# Fitting a minibinder to a Chloroflexota TNase-like protein

A phenylalanine on one of the target's helices offers its ring to an approaching binder, with two leucines a turn away. The target is a TNase-like domain-containing protein from Chloroflexota, possibly just one domain of it, and the binder has 94 residues. None of these binders has been made or assayed, so every structure and binding effect here is a prediction.

Target: MRFSTRLLLISLVPLLIACTDSSEVVIDSQVETAVAATVGAQSNAEQQPPSSDGPPQTVIFCPDCQLVSVTGIVDGDTLDTTVGRVRLFGVDTPERGETCFTEATDFTRLLVGNQIRIENGPRLEDSFGRRLAYVYDASGNSIDVQLVAGGLATAWTQDGQHKDVLIGLEESARSNQAGCLWNRLDQGHGGSIDFDPFGPDRDCGDFGTWRESSDFFIAAGGPSSDPHRLDGDNDGVPCESLR

Starting binder: MKKYSREELVKAAIEKLEKYLEKVKEGKIKLGPLPEIKFSGEEGQLISLILGILQKNKEKAIKSLEKALEIVKEDKFKKNVSKKQLIFIIIVLK

The two are predicted to dock like this:
């Protein structure tokens, strides 16, 4: 505690080797400023994707949209907030019981934090009385965009001021096999892997056979890395109860 | 979300960037028109760079991927790249 305050101001380097992940710490406001400045300065020439000042296109960015507090995450496209339940206007995420439901829900939880910004589309409510809005993080960065580009949502195609952007992102995500929705495992594996090894937590009960669990375990980095904790006794064999 | 350590996420993000860069060099990635998308602040910098790769010609896409690798590999920047940015790289780049 006390030396982390002083050491962080004086010597960040020793803490990097100490297994303190943020280094803790080291994620201070002054380091944030340095990273932003470094990336900005170096992208002047080769750049910021098609120049930050590129074509005057429609931009999905809303740093001044109404800020509201999040009180709960219902699923990937539905939040509880201080202004009621909000359904994301631009996307459809998997429903409970469908493939990728957990992946989309967990990613939305990661993106949302404690506050969001909301922007009205052309329809203010759905037929269930939920508020429809495009959703942004507190800095004004689109959550709808990140879900679609991340292969965790499909784009809403029928209306909305951002539909063409989101449709294009879905086409790119499909074409690149991004995220849980579009991920197709390379044929170089010994079997079929239905889950993303780097996605949400999987338990042994999620697999139909031992081979499925073992293929997933190896694809996730096993036996040397066991991020899903499928090898509880660390003997290099996951999910022994499935054999 | 599973509790991956930062080090595990950094390793996975580097591997994804390296594999994707190789695929772009081999002409195996469809680079095509995307709308201009603006992300801002610390949380948006790598995301904006990754999204912008999909709009670029091959040469510019390679340069952006190399820059993203540099950012993720450098110790002084590794601490400032958020878990959300690392996870985005991992899920977007096949």
């Amino acid at each position: 505690m006390r030396f982390s305050t002083r050491l962080l101001l004086i010597s960040l380097v020793p803490l990097l080797i100490a297994c303190t992940d943020s280094s803790e710490v080291v994620i201070d406001s002054q380091v944030e400023t340095a990273v932003a400045a470094t990336v900005g300065a170096q992208s002047n020439a080769e750049q910021q994707p098609p120049s930050s000042d590129g074509p005057p296109q429609t931009v999905i960015f809303c740093p001044d949209c109404q800020l509201v507090s999040v009180t709960g995450i219902v699923d990937g496209d539905t939040l509880d907030t201080t202004v009621g339940r909000v359904r994301l206007f631009g996307v459809d995420t998997p429903e409970r019981g469908e493939t990728c439901f957990t992946e989309a829900t967990d990613f939305t939880r990661l993106l949302v934090g404690n506050q969001i910004r909301i922007e009205n589309g052309p329809r203010l409510e759905d037929s269930f009385g939920r508020r429809l809005a495009y959703v942004y993080d507190a800095s004004g960065n689109s959550i709808d965009v990140q879900l679609v580009a991340g292969g965790l949502a499909t784009a809403w195609t029928q209306d909305g001021q951002h539909k063409d952007v989101l449709i294009g992102l879905e086409e790119s995500a499909r074409s690149n096999q991004a995220g849980c929705l579009w991920n197709r495992l390379d044929q170089g594996h010994g079997g079929s892997i239905d889950f993303d090894p780097f996605g949400p937590d999987r338990d042994c009960g999620d697999f139909g056979t031992w081979r499925e669990s073992s293929d997933f375990f190896i694809a996730a980095g096993g036996p040397s890395s066991d991020p899903h904790r499928l090898d509880g006794d660390n003997d290099g064999v996951p999910c022994e109860s499935l054999r | 979300m599973k509790k991956y350590s930062r080090e595990e996420l950094v390793k996975a993000a580097i591997e994804k960037l390296e594999k994707y860069l190789e695929k772009v060099k081999e002409g195996k990635i469809k680079l095509g028109p995307l709308p201009e998308i603006k992300f801002s602040g610390e949380e948006g910098q790598l995301i904006s760079l990754i999204l912008g790769i999909l709009q670029k010609n091959k040469e510019k896409a390679i340069k952006s991927l190399e820059k993203a690798l540099e950012i993720v590999k450098e110790d002084k920047f590794k601490k400032n790249v958020s878990k959300k940015q690392l996870i985005f790289i991992i899920i977007v780049l096949k």

That ring is the target's Phe107, and the binder's fourth helix lies across it. A binder loop spanning residues 34 to 40 runs past target Phe61, Val145 and Leu169, while the binder's N-terminal region reaches target Phe198. Each step makes one or two swaps in the parent sequence, the best binder so far, and is compared with it. Swapped residues always belong to the binder, and their partners to the target.

## K2D+K94F

Lys2 forms a salt bridge with target Asp201 and touches His228, while Lys94 lies against Gln177 and hydrogen-bonds to Asn183. Predicted affinity falls, and the parent stays. Asp2 has no lasting partner, and Phe94 only grazes Gly179 and Asn183. Facing an aspartate with like charge and removing a hydrogen-bond donor could each be costly.

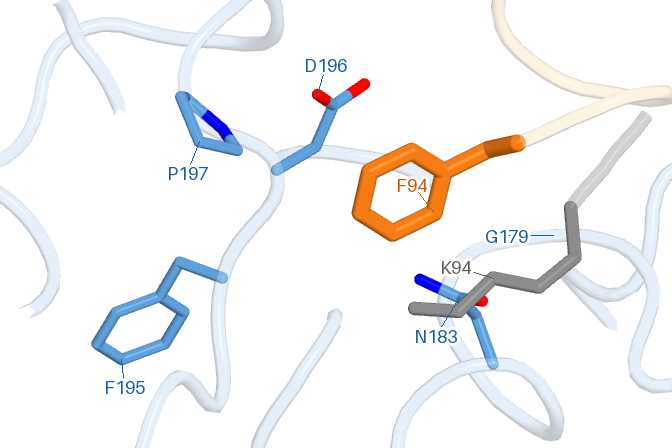
K94F near target Gly179 and Asn183, with the old side chain gray, the new one orange and target residues blue. Dashes in these pictures mark polar contacts in a single prediction; the text follows the consensus of the predictions, so the two can differ.

## A12K+I91L

Ala12, in the first helix, touches target Phe198. Ile91, in the fourth, meets Phe107 and Gly150 and makes a backbone hydrogen bond with Gly179. Predicted affinity rises, so both swaps enter the parent sequence. Leu91 keeps those contacts and adds Leu152, while Lys12 has no steady partner here. Leucine's branch, farther from the backbone, may suit this hydrophobic patch, but the binder also shifts and neither swap is isolated.

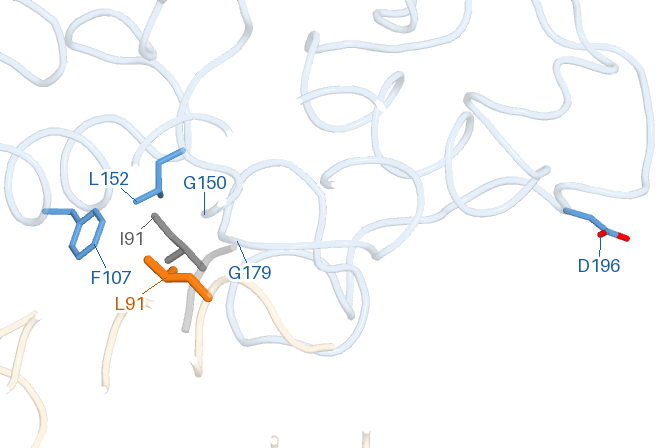
I91L among target Phe107, Gly150, Leu152 and Gly179.

## M1W+F88H

Met1 touches target Phe107 and hydrogen-bonds through its backbone to Asp106. Phe88, in the fourth helix, rests against Phe107, Gln146 and Ala149. Predicted affinity falls sharply, and the pair is dropped. The variant cannot be placed reliably on the target. Histidine may be too polar for this patch, though the bulky tryptophan could also be responsible.

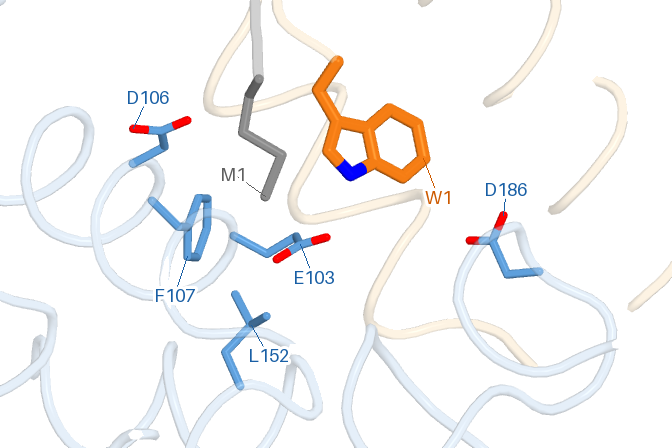
M1W near target Asp106 and Phe107.

## E43H+F88M

Glu43, in the second helix, has no regular partner, while Phe88 sits against target Phe107, Gln146 and Ala149. The parent stays, as predicted affinity falls steeply. Again the binding geometry is too uncertain to read. Both heavy losses remove Phe88, suggesting a need for its large nonpolar ring, although each includes a second swap.

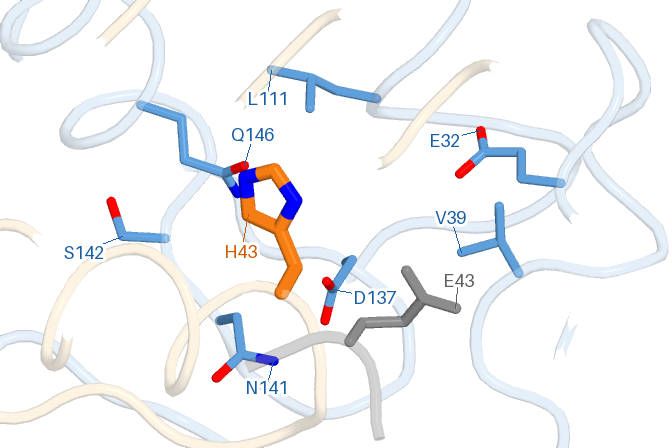
E43H with target Asp137, Asn141 and Gln146.

## S40T

The loop residue Ser40 touches target Phe61 and hydrogen-bonds through its backbone to Asn141. Predicted affinity is essentially unchanged, and serine stays. Thr40 preserves both interactions, so the extra methyl group seems tolerated without being useful.

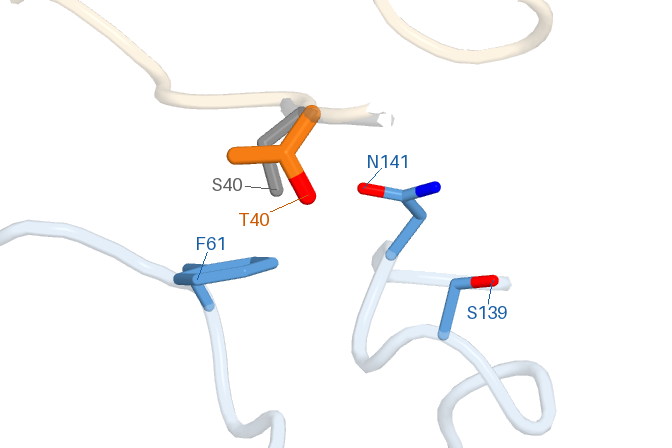
S40T beside target Phe61 and Asn141.

## I37V

In the same loop, Ile37 contacts target Ile60, Val145, Val165 and Leu169. With valine, predicted affinity rises, giving a new parent. Val37 touches only Ile60 and Val145, but binder Glu36 and Lys38 gain backbone hydrogen bonds to target Ile60, and binder Pro35 reaches Leu169. The shorter side chain probably lets the two backbones settle together.

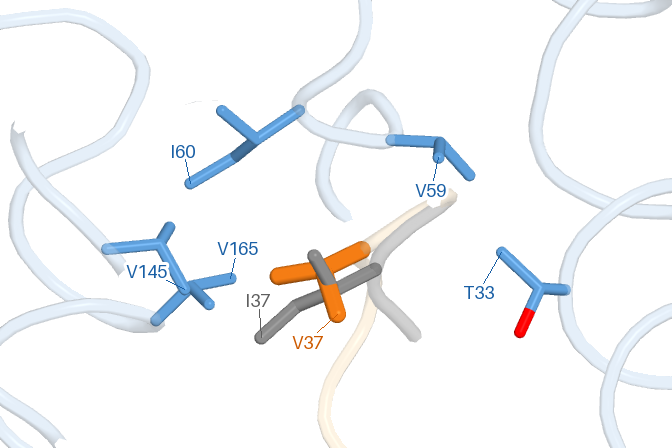
I37V among target Ile60, Val145 and Val165.

## K12A+E42D

Lys12 now rests on target Phe198, while Glu42, in the second helix, has no steady partner. Predicted affinity falls, so neither swap is kept. Neither Ala12 nor Asp42 holds a contact. Losing lysine's long chain against the ring may matter, as may aspartate's weaker preference for helices.

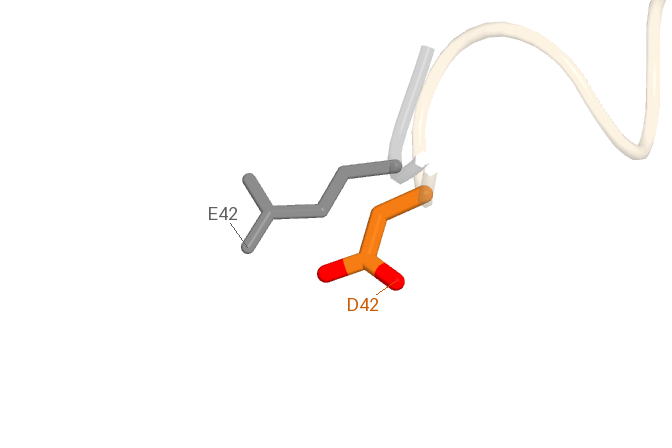
E42D, with no target residue near enough to draw.

## K3D+L54M

Lys3 only brushes target Pro227, and Leu54, in the second helix, only brushes Asn176. The pair is carried forward because predicted affinity rises. Asp3 makes no lasting contact, while Met54 reaches Leu169 and Ser172. Its longer, flexible chain plausibly spans the gap to that target helix, though the charge change may contribute.

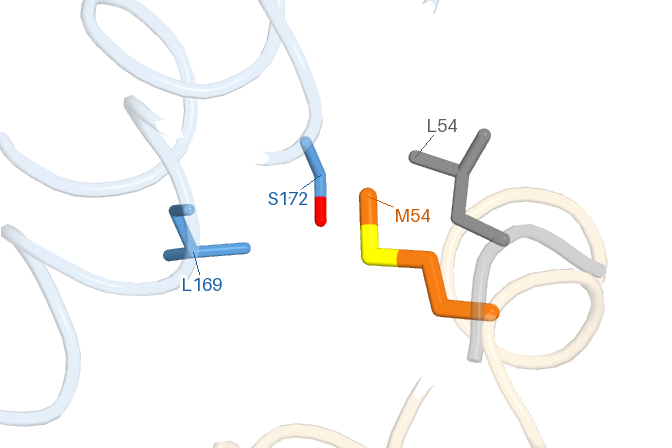
L54M facing target Leu169 and Ser172.

## K94R

Lys94, the binder's C-terminal residue, lies against target Gln177. Although the charge is conserved, predicted affinity falls a long way, and lysine stays. Arg94 lies against Gly179 and Asn183 instead, and the binder moves, with its Met54 losing Leu169 and Ser172. The broad guanidinium group may not fit where lysine does.

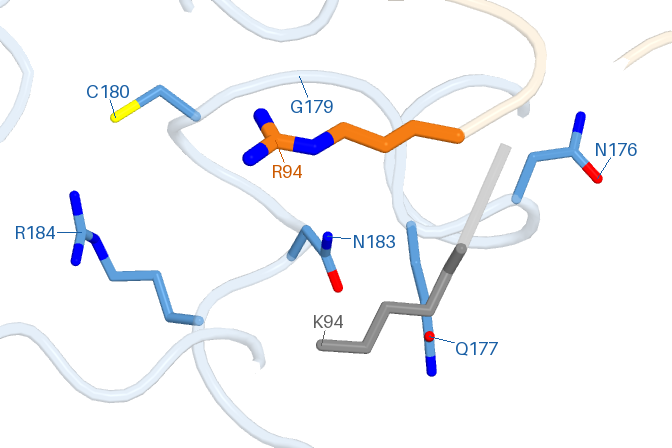
K94R near target Gln177, Gly179 and Asn183.

## K38P

Lys38 touches target Phe61 and forms a backbone hydrogen bond with Ile60. Proline brings a large fall in predicted affinity and is discarded. No dependable bound arrangement emerges. Proline lacks an amide hydrogen and restricts the backbone, either of which could disrupt the pairing with Ile60.

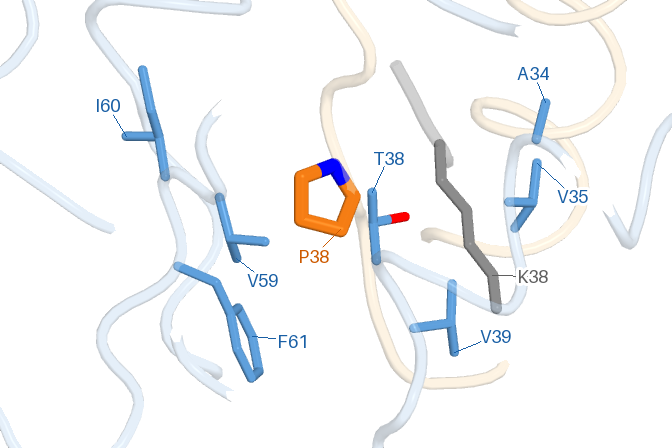
K38P beside target Val59, Ile60 and Phe61.

## Q45E+G52F

Neither Gln45 nor Gly52, both in the second helix, holds a target contact. Predicted affinity stays about level, and the parent is retained. Glu45 and Phe52 find no steady partners either, which probably explains why the added charge and bulk do so little.

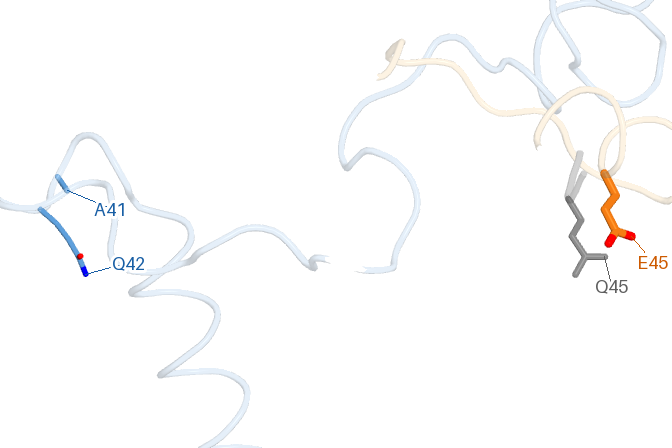
Q45E near target Ala41 and Gln42.

## F39M

The ring of loop residue Phe39 lies against target Asn141, Val145 and Gln146. Predicted affinity falls, and phenylalanine stays. Met39 loses Gln146, and as the loop moves, binder Glu36 loses its backbone bond to Ile60. A rigid ring may brace the loop better than a flexible chain.

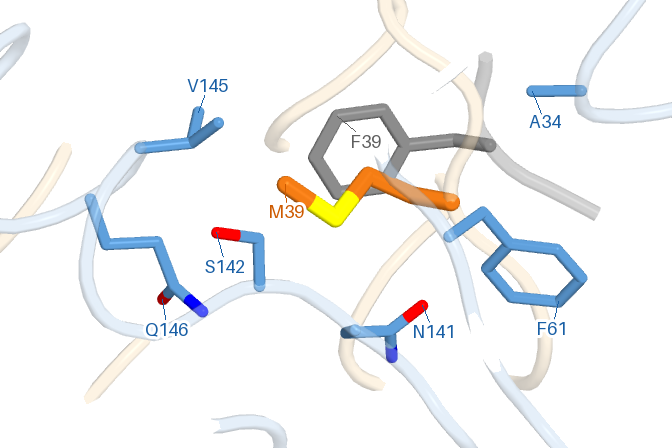
F39M among target Asn141, Val145 and Gln146.

## L34T

Leu34, in the same loop, touches target Gln47 and Gln48, outside the main site. Predicted affinity rises, and threonine joins the parent sequence. Thr34 has no steady contact, but the binder resettles, with its Met1 meeting Gly199 and its Tyr4 and Lys12 meeting Phe198. A small polar residue may suit an exposed position, though the contacts leave the link to those gains unexplained.

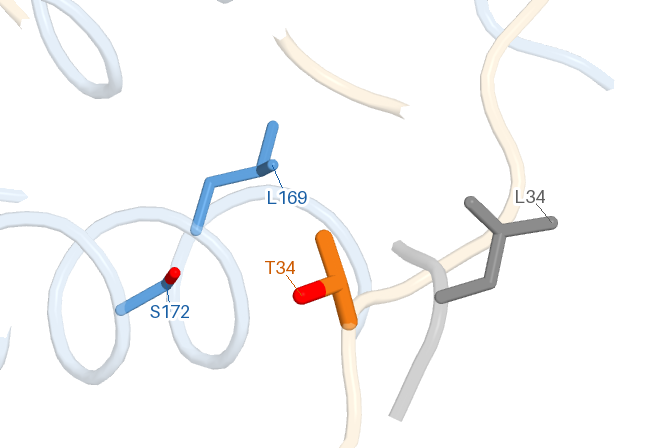
L34T with target Leu169 and Ser172.

## Y20R+K94R

Tyr20, in the first helix, hydrogen-bonds to target Asn176. Lys94 now hydrogen-bonds to Gln177 and forms a salt bridge with Asp186. This pair is set aside, since predicted affinity falls. Arg20 keeps the Asn176 bond, but Arg94 trades both polar interactions for contact with Gly179 and Asn183. Its earlier showing alone makes Arg94 the likelier cause.

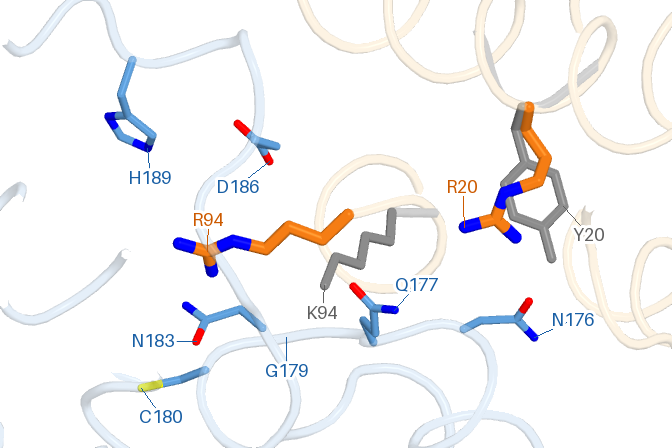
Y20R+K94R with target Asn176, Gln177, Asn183 and Asp186.

## M54L+I90Y

Met54 touches target Ser172, and Ile90, in the fourth helix, touches Phe198. Predicted affinity falls, leaving the parent in place. Tyr90 keeps Phe198 and adds Pro197, while Leu54 only skims Ser172 and Asn176. The loss fits a preference for methionine's reach, but tyrosine's bulk cannot be excluded.

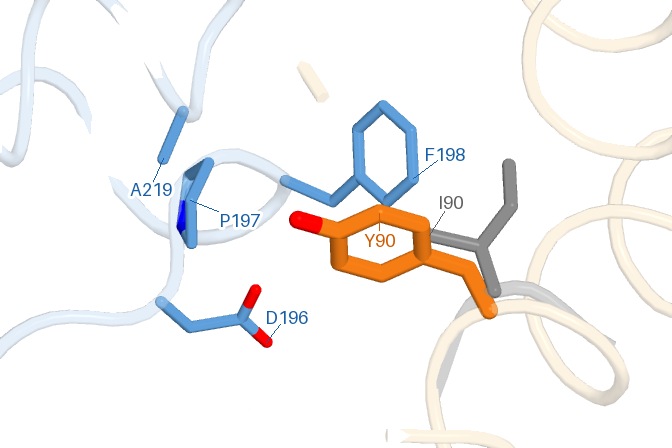
I90Y beside target Pro197 and Phe198.

## S40G+K94R

Ser40 contacts target Phe61 and Asn141, while Lys94 bonds to Gln177 and Asp186. Here predicted affinity falls, and both swaps are dropped. Gly40 keeps the backbone bond to Asn141 but loses Phe61. Arg94 touches Gln177 and Asn183 without lysine's hydrogen bond or salt bridge. Either loss could contribute.

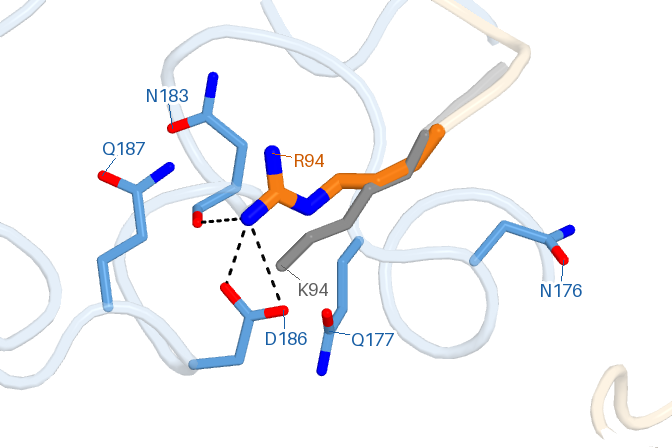
K94R near target Gln177, Asn183 and Asp186.

## What this target wants

The best binder carries K3D+A12K+L34T+I37V+L54M+I91L. Its predicted affinity is far above that of the starting binder, and its interface is modelled with confidence.

Best binder: MKDYSREELVKKAIEKLEKYLEKVKEGKIKLGPTPEVKFSGEEGQLISLILGIMQKNKEKAIKSLEKALEIVKEDKFKKNVSKKQLIFIILVLK

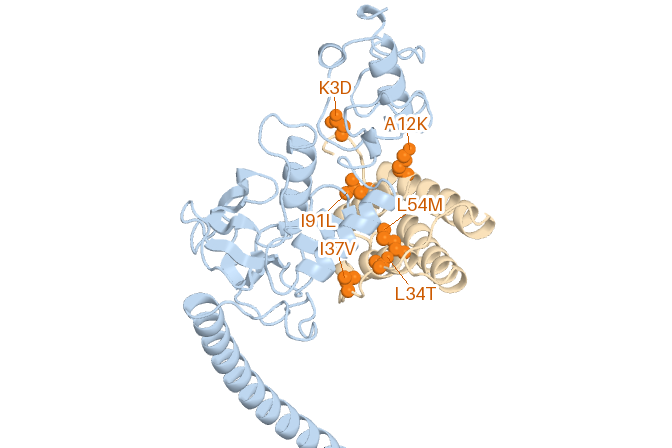
The whole complex, with the target pale blue, the binder pale orange and side chains changed from the start as orange spheres.

The predictions favor a hydrophobic face on the binder's fourth helix, with Ile87, Phe88 and Leu91 around target Phe107. Binder Tyr4, Lys12 and Ile90 gather at target Phe198. Methionine at 54 appears to supply the reach to target Ser172, and lysine at 94 engages target Gln177 and Asp186.

In the binder's loop, they favor threonine at 34, a compact valine at 37, phenylalanine at 39 against target Val145 and Gln146, and serine or threonine at 40 beside target Phe61. Several favored residues, including Thr34 and Val37, hold no steady contact in this complex, so their benefit is probably indirect.

The clearest things to avoid are proline at 38 and arginine at 94, followed by methionine at 39. Replacing Phe88 or putting an acid at position 2, opposite target Asp201, also looks unfavorable, though that evidence comes only from paired swaps.